Student: The target is a Microbacterium ArsR/SmtB family metalloregulatory transcription factor: MDEVEQEDMVFRALTDPTRRTILLLLGSAGQLSVSEISDHFPTIGRTAISAHLRVLREAGLVIEEKEGRRRLYQLGPNRASFAIEFLRQVYESSFVDEASGSRRGRPTREKQRDAQRFARRSVG
The starting antibody Fv has heavy (HC) and light (LC) chains, each numbered sequentially: VH: QVQLQQSAAELARPGASVKMSCKASGYTFNNDHAHWIKQRPGQGLEWIGYIGITFNIIEYNQKFRDKTTLTADKSSSTAYMQLSSLTSEDSAVYYCARLVPKDRALYYWGQGTLVTVSA VL: QAVVTQESALTTSPGETVTLTCRSSTGAITDDYYVNWVQEKPDHLFTGLIGGTSYRIPGVPARFSGSLIGDKAALTITGAQTEDEAIYFCALATDADMVFGGGTKLTVL

Here is the predicted structure of the unmutated complex.
Amino acid sequence: MDEVEQEDMVFRALTDPTRRTILLLLGSAGQLSVSEISDHFPTIGRTAISAHLRVLREAGLVIEEKEGRRRLYQLGPNRASFAIEFLRQVYESSFVDEASGSRRGRPTREKQRDAQRFARRSVG
Amino acid sequence: QVQLQQSAAELARPGASVKMSCKASGYTFNNDHAHWIKQRPGQGLEWIGYIGITFNIIEYNQKFRDKTTLTADKSSSTAYMQLSSLTSEDSAVYYCARLVPKDRALYYWGQGTLVTVSA
Amino acid sequence: QAVVTQESALTTSPGETVTLTCRSSTGAITDDYYVNWVQEKPDHLFTGLIGGTSYRIPGVPARFSGSLIGDKAALTITGAQTEDEAIYFCALATDADMVFGGGTKLTVL
Repeated sequence: MDEVEQEDMVFRALTDPTRRTILLLLGSAGQLSVSEISDHFPTIGRTAISAHLRVLREAGLVIEEKEGRRRLYQLGPNRASFAIEFLRQVYESSFVDEASGSRRGRPTREKQRDAQRFARRSVG
Repeated sequence: QVQLQQSAAELARPGASVKMSCKASGYTFNNDHAHWIKQRPGQGLEWIGYIGITFNIIEYNQKFRDKTTLTADKSSSTAYMQLSSLTSEDSAVYYCARLVPKDRALYYWGQGTLVTVSA
Repeated sequence: QAVVTQESALTTSPGETVTLTCRSSTGAITDDYYVNWVQEKPDHLFTGLIGGTSYRIPGVPARFSGSLIGDKAALTITGAQTEDEAIYFCALATDADMVFGGGTKLTVL
């Protein structure tokens, strides 16, 4: 599967509110079985919960680990890191403004040196 | 002995809002879900939605999604339902029922809160 | 949206076995879904009987049982008693929704 297809799978997996809630549950609880996950969705059948978990697993967002007779699910590696970075880049000025309050946009030492070089270039 | 105590009857005018409560006594529910059910005179039961008290997982019947707001206070084992923009169609008895998730069972039912909406 | 259908009324006698049914308009009720059975007695006294389709809630008399029969869910009362005269509702969890049936009025004569 090429990288674009993998990224599209992650976005598609995140469109469903039940799947997003499953990720939150696993982030909070660590590991849960299908039945323990299903307990939080008493109006949704077990087959549908299993299908959600399959979509999440195929997108790499959860992993299944066999422990004795139980199948435990947990968060996978952060396969959504590209989405996090994309959103950060799109809203970079908003992140900087909110995060810094009083020190908004204090650049790293390298960025500060680059800005000073640009300013001095006009002086010649 | 476990009991669900619901708040007192409400008399309201059209367009107003009411907020009712459902408090468990006898023990603290762990991971219980509070379900809300409407019953109008001479009619059956209509499921409104539920809130999972521990993780605030909320599901609404689509019919009631714009009408209702579900909240909970874990420390007091109390669930709340607010009805907004009241009309005569909202005149009913509203029940809370506590579902024990691992059993998928509505174990306990409150006594109901009567809401009367009149001009 | 599913419609859940129950018999409107049934009559039985003390000691008899009676079965109440619950049918979904969307197809067979399978063990993938969970069925609740709830009893309503006079003055709006609601009591849970069965959850998870067949799990009898602790404290409920052993004469009550839940099952799947064919395409339907069933509540069976084995050896009905006069105090079992009540309205019985089933509730079916359907695709992020829960739907109550119209209720069955059980008369015990």
Where do they meet?

Tutor: Mainly at the target's Ser38 to Thr47, a loop with helical ends, and a helix bearing Thr21, Leu25 and Ser28. All structures and binding effects here are computed predictions, not measurements.

Student: What happens with HC Y50W/F55I plus LC D32A?

Tutor: HC Tyr50 hydrogen-bonds to the target's His40 backbone and touches Pro42, Phe55 rests against Leu25, Ser28 and His40, and LC Asp32 hydrogen-bonds to Arg46 and Thr47. The design ranks far worse, with no reliable placement. Three contacts change together, so none can be singled out.

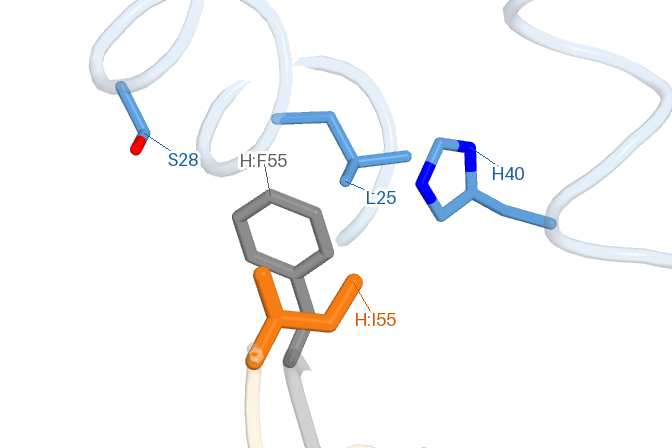
HC F55I overlaid on the earlier pose near Leu25, Ser28 and His40, with old side chain gray, new orange and target blue. In every panel, a dashed line is a polar contact in that particular model; a bond that most other predictions lack is treated as absent in the text.

Student: And HC F55Y alone?

Tutor: Phe55 covers the target's Leu25, Ser28 and His40. The ranking is about the same. Tyrosine keeps those contacts and reaches Ala29, suggesting room for a hydroxyl on the ring.

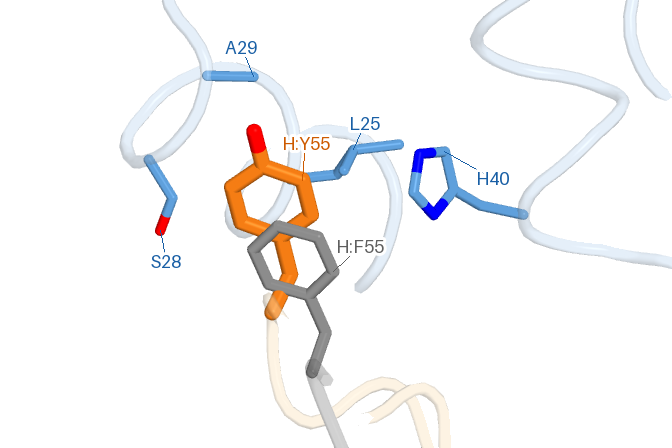
HC F55Y beside target Leu25, Ser28, Ala29 and His40.

Student: What about HC R104H with LC A96D/D97E?

Tutor: HC Arg104 forms a salt bridge with the target's Asp39, bonds to Ser38's backbone and touches Pro42. LC Ala96 shares a backbone hydrogen bond with Thr43, which Asp97 only grazes. Predicted affinity is much lower, and the pose is uncertain. Losing arginine's reach and charge may contribute.

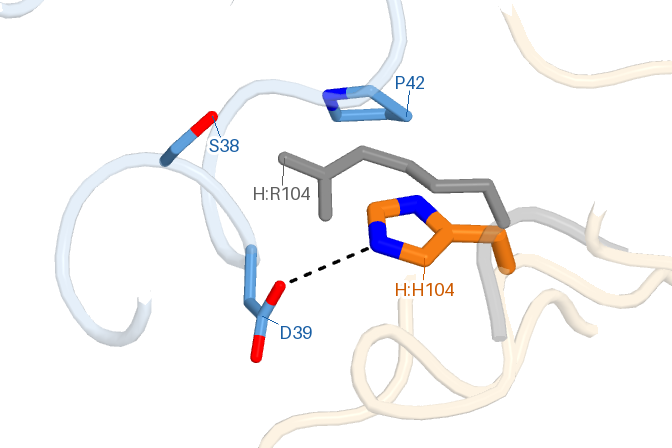
HC R104H with target Ser38, Asp39 and Pro42.

Student: How does HC Y50K/L99R with LC D95Y fare?

Tutor: HC Tyr50 and Leu99 both contact the target's Pro42, while LC Asp95 brushes Thr43. It ranks far worse and finds no dependable pose. Two positive charges may be poor partners for proline's nonpolar ring.

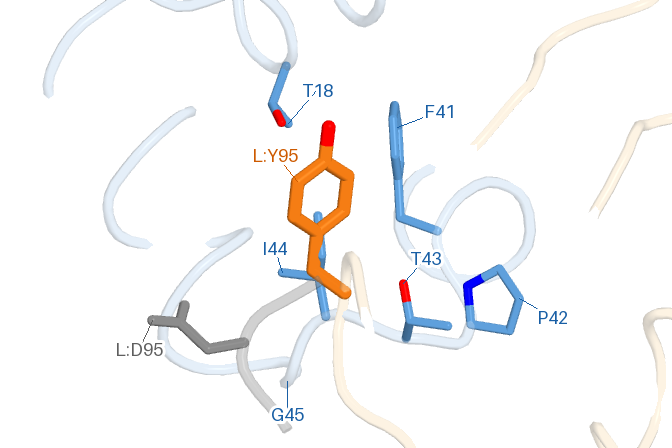
LC D95Y overlaid on the earlier pose near target Thr18 and Phe41 to Gly45.

Student: And HC H33V/Y50F with LC A96T?

Tutor: HC His33 and Tyr50 both meet the target's His40 and Pro42, and LC Ala96 bonds to Thr43's backbone. Predicted affinity is far lower, without a trustworthy pose. Both HC changes remove hydrogen-bonding groups near His40, a possible cause.

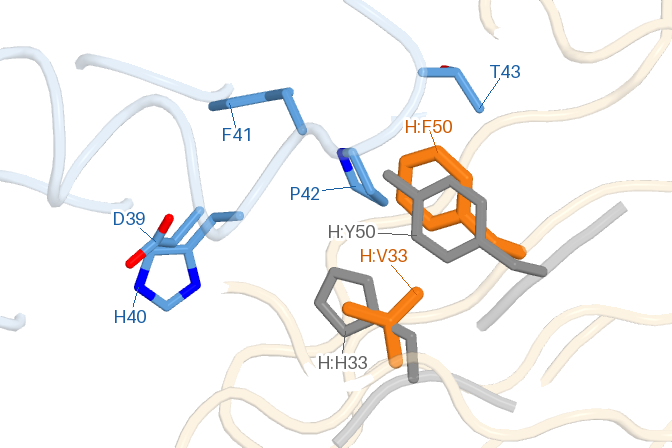
HC H33V/Y50F near target Asp39 to Thr43.

Student: What does HC F55G do?

Tutor: It removes the ring lying against the target's Leu25, Ser28 and His40. This ranks far worse, with no convincing placement. As the only change, it suggests the ring's packing matters, though glycine may also loosen the binder's loop.

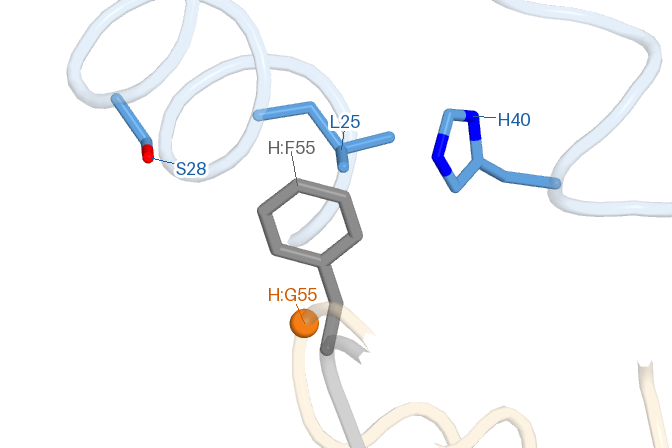
HC F55G overlaid on the earlier pose near target Leu25, Ser28 and His40.

Student: And LC A96N?

Tutor: Ala96 holds the target's Thr43 backbone to backbone. The design ranks better and becomes the best design so far. Asparagine keeps that bond, adds one to Thr18 and touches Ile44, so longer reach probably helps. HC Glu59, HC Arg104 and LC Tyr34 also gain hydrogen bonds to the target.

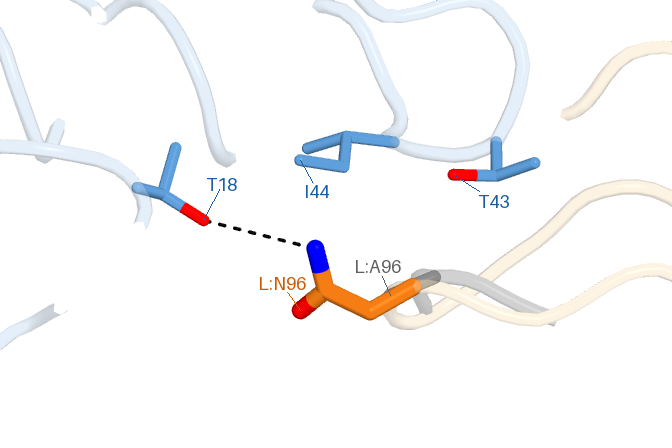
LC A96N with target Thr18, Thr43 and Ile44.

Student: Building on that, what about HC F55Y/P101G/K102H?

Tutor: Phe55 now touches the target's Leu25, Ser28, Ala29 and His40; Pro101 leans on Asp39, which Lys102 skims. Predicted affinity is higher, and all three changes carry forward. Tyr55 keeps the same partners, while Gly101 and His102 hardly reach Asp39. HC Asn31 gains a bond to His40 and Ile57 reaches Phe41, though Tyr50 loses its His40 bond. F55Y alone was neutral earlier, so a reshaped loop around Gly101 may be responsible.

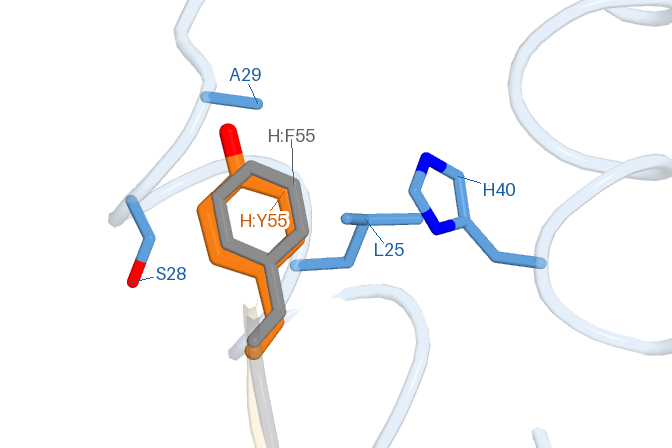
HC F55Y against target Leu25, Ser28, Ala29 and His40.

Student: How about HC Y55F/L99Y with LC T94E?

Tutor: HC Tyr55 covers the Leu25 patch, Leu99 meets the target's Pro42, and LC Thr94 grazes Thr43. The design ranks worse. The new residues keep those partners, but HC Tyr50 loses Thr43, Ile57 loses Phe41 and Arg104 loses a bond to Ser38. Perhaps the bulkier Tyr99 displaces its neighbors.

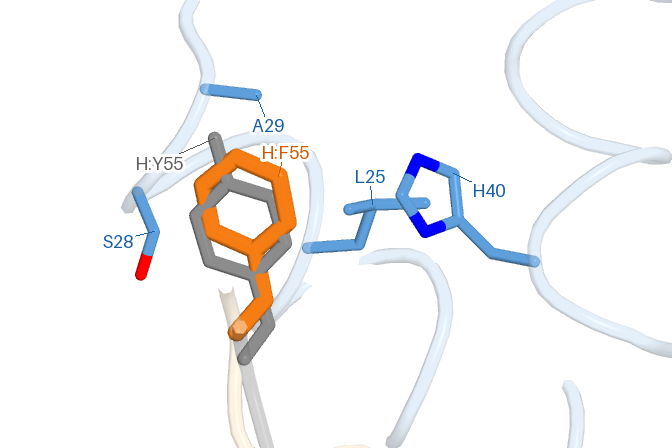
HC Y55F beside target Leu25, Ser28, Ala29 and His40.

Student: And LC N96K?

Tutor: Asn96 now bonds to the target's Thr43 backbone and touches Ile44, no longer bonding to Thr18. Predicted affinity is essentially unchanged, so asparagine stays. Lysine makes the same contacts, suggesting the amide is dispensable.

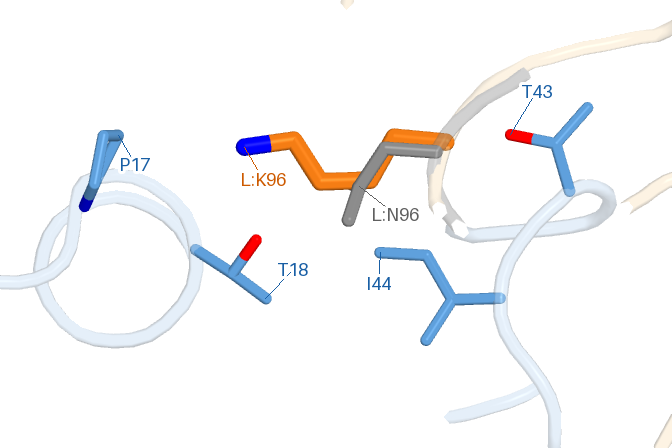
LC N96K near target Pro17, Thr18, Thr43 and Ile44.

Student: What about HC N31T with LC N96K/D97Q?

Tutor: HC Asn31 hydrogen-bonds to the target's His40, LC Asn96 meets Thr43 and Ile44, and Asp97 brushes Thr43. This ranks better, becoming the best design so far. Thr31 trades its bond for packing against Asp39 and His40; Lys96 and Gln97 keep the earlier contacts. Since N96K alone was neutral, the gain may come from threonine's fit, removing Asp97's charge, or the combination.

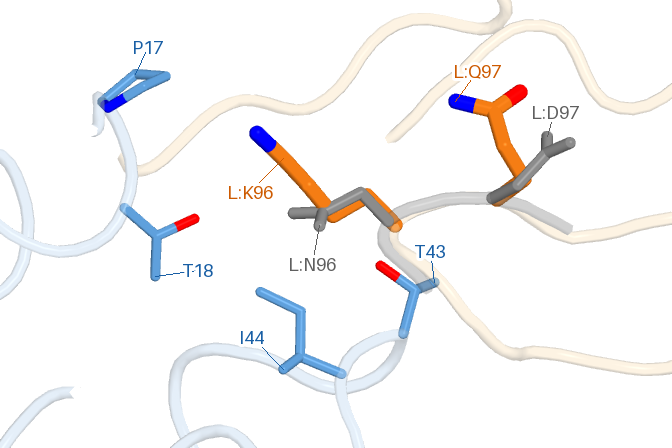
LC N96K/D97Q near target Pro17, Thr18, Thr43 and Ile44.

Student: And LC D32N?

Tutor: By now Asp32 only skims the target's Gly45 and Thr47. The ranking hardly moves, and the change is not kept. Asparagine makes no lasting contact, so this charge seems to matter little here.

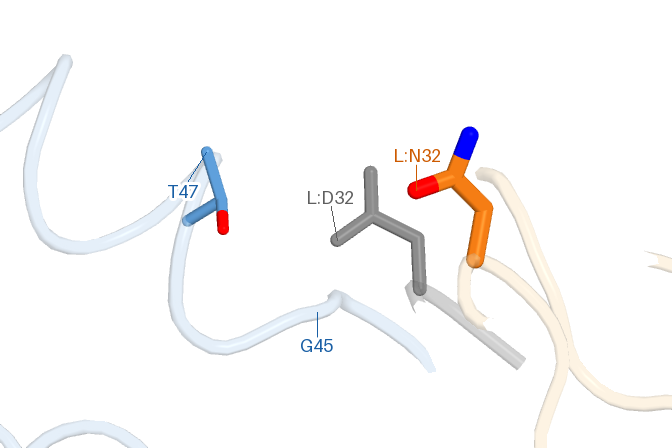
LC D32N near target Gly45 and Thr47.

Student: What happens with HC Y50R/Y55F plus LC T94I?

Tutor: HC Tyr50 lies against the target's Pro42 and Thr43, Tyr55 covers the Leu25 patch, and LC Thr94 grazes Thr43. Predicted affinity is much lower, with no reliable pose. Phenylalanine was tolerated at 55, making Arg50 the likelier cause, though Ile94 is not excluded.

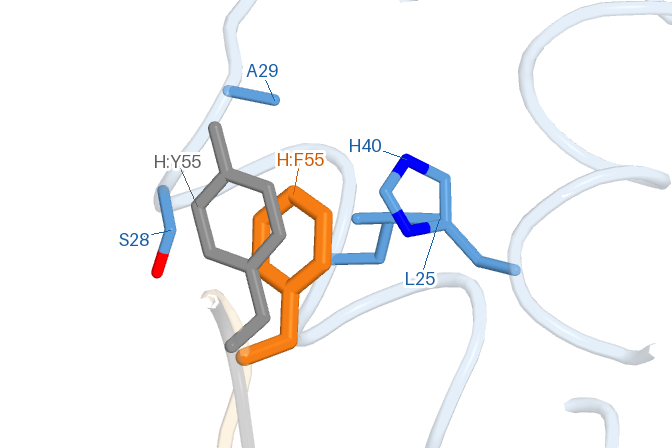
HC Y55F overlaid on the earlier pose near target Leu25, Ser28, Ala29 and His40.

Student: And LC D32N/Y34L/D95S?

Tutor: Asp32 and Tyr34 lightly touch the target around Gly45, and Asp95 now shares a backbone bond with Thr43. It ranks worse. Asn32 loses contact, Leu34 shifts to Thr43, and Ser95 loses the bond. D32N alone was neutral, so the other changes probably disturb the grip on Thr43.

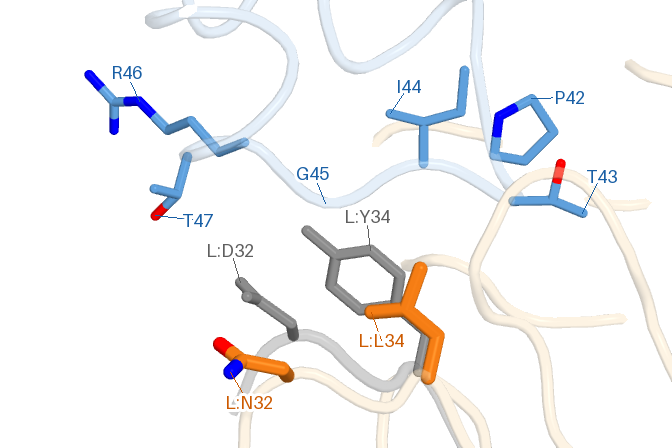
LC D32N/Y34L near target Pro42 to Thr47.

Student: Which design is best overall?

Tutor: The one with HC N31T/F55Y/P101G/K102H and LC A96K/D97Q. It ranks far better than the start, with a confidently predicted interface: VH: QVQLQQSAAELARPGASVKMSCKASGYTFNTDHAHWIKQRPGQGLEWIGYIGITYNIIEYNQKFRDKTTLTADKSSSTAYMQLSSLTSEDSAVYYCARLVGHDRALYYWGQGTLVTVSA VL: QAVVTQESALTTSPGETVTLTCRSSTGAITDDYYVNWVQEKPDHLFTGLIGGTSYRIPGVPARFSGSLIGDKAALTITGAQTEDEAIYFCALATDKQMVFGGGTKLTVL

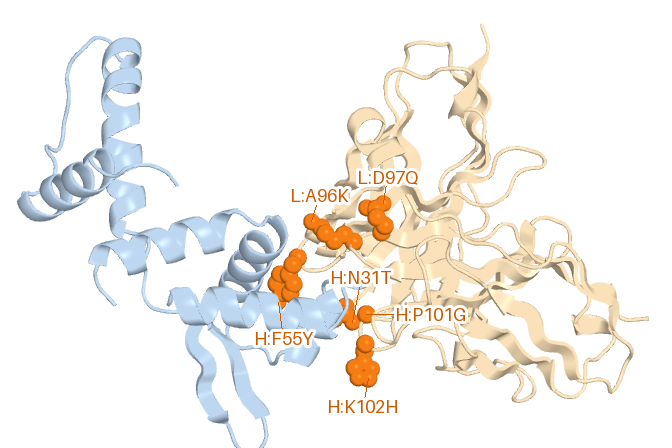
The final complex, target pale blue and binder pale orange, with changed side chains as orange spheres.

Student: So what does this target want?

Tutor: The predictions favor an aromatic ring at HC 55 against the target's Leu25 helix, with Ile57 against Thr21 and Phe41. They favor surrounding its Pro42 with HC His33, Tyr50, Leu99 and Arg104, while His33 bonds to His40 and Arg104 to Ser38. Its Thr43 suits backbone bonds from LC 95 and 96, with asparagine or lysine at 96 reaching Ile44. HC Thr31, Gly101 and His102 and LC Gln97 are favored only as parts of combinations.

Avoid glycine at HC 55. Be wary of replacing HC Tyr50 or Arg104, or putting bulk or charge at HC 99: every such design ranks worse, although each carries other changes too.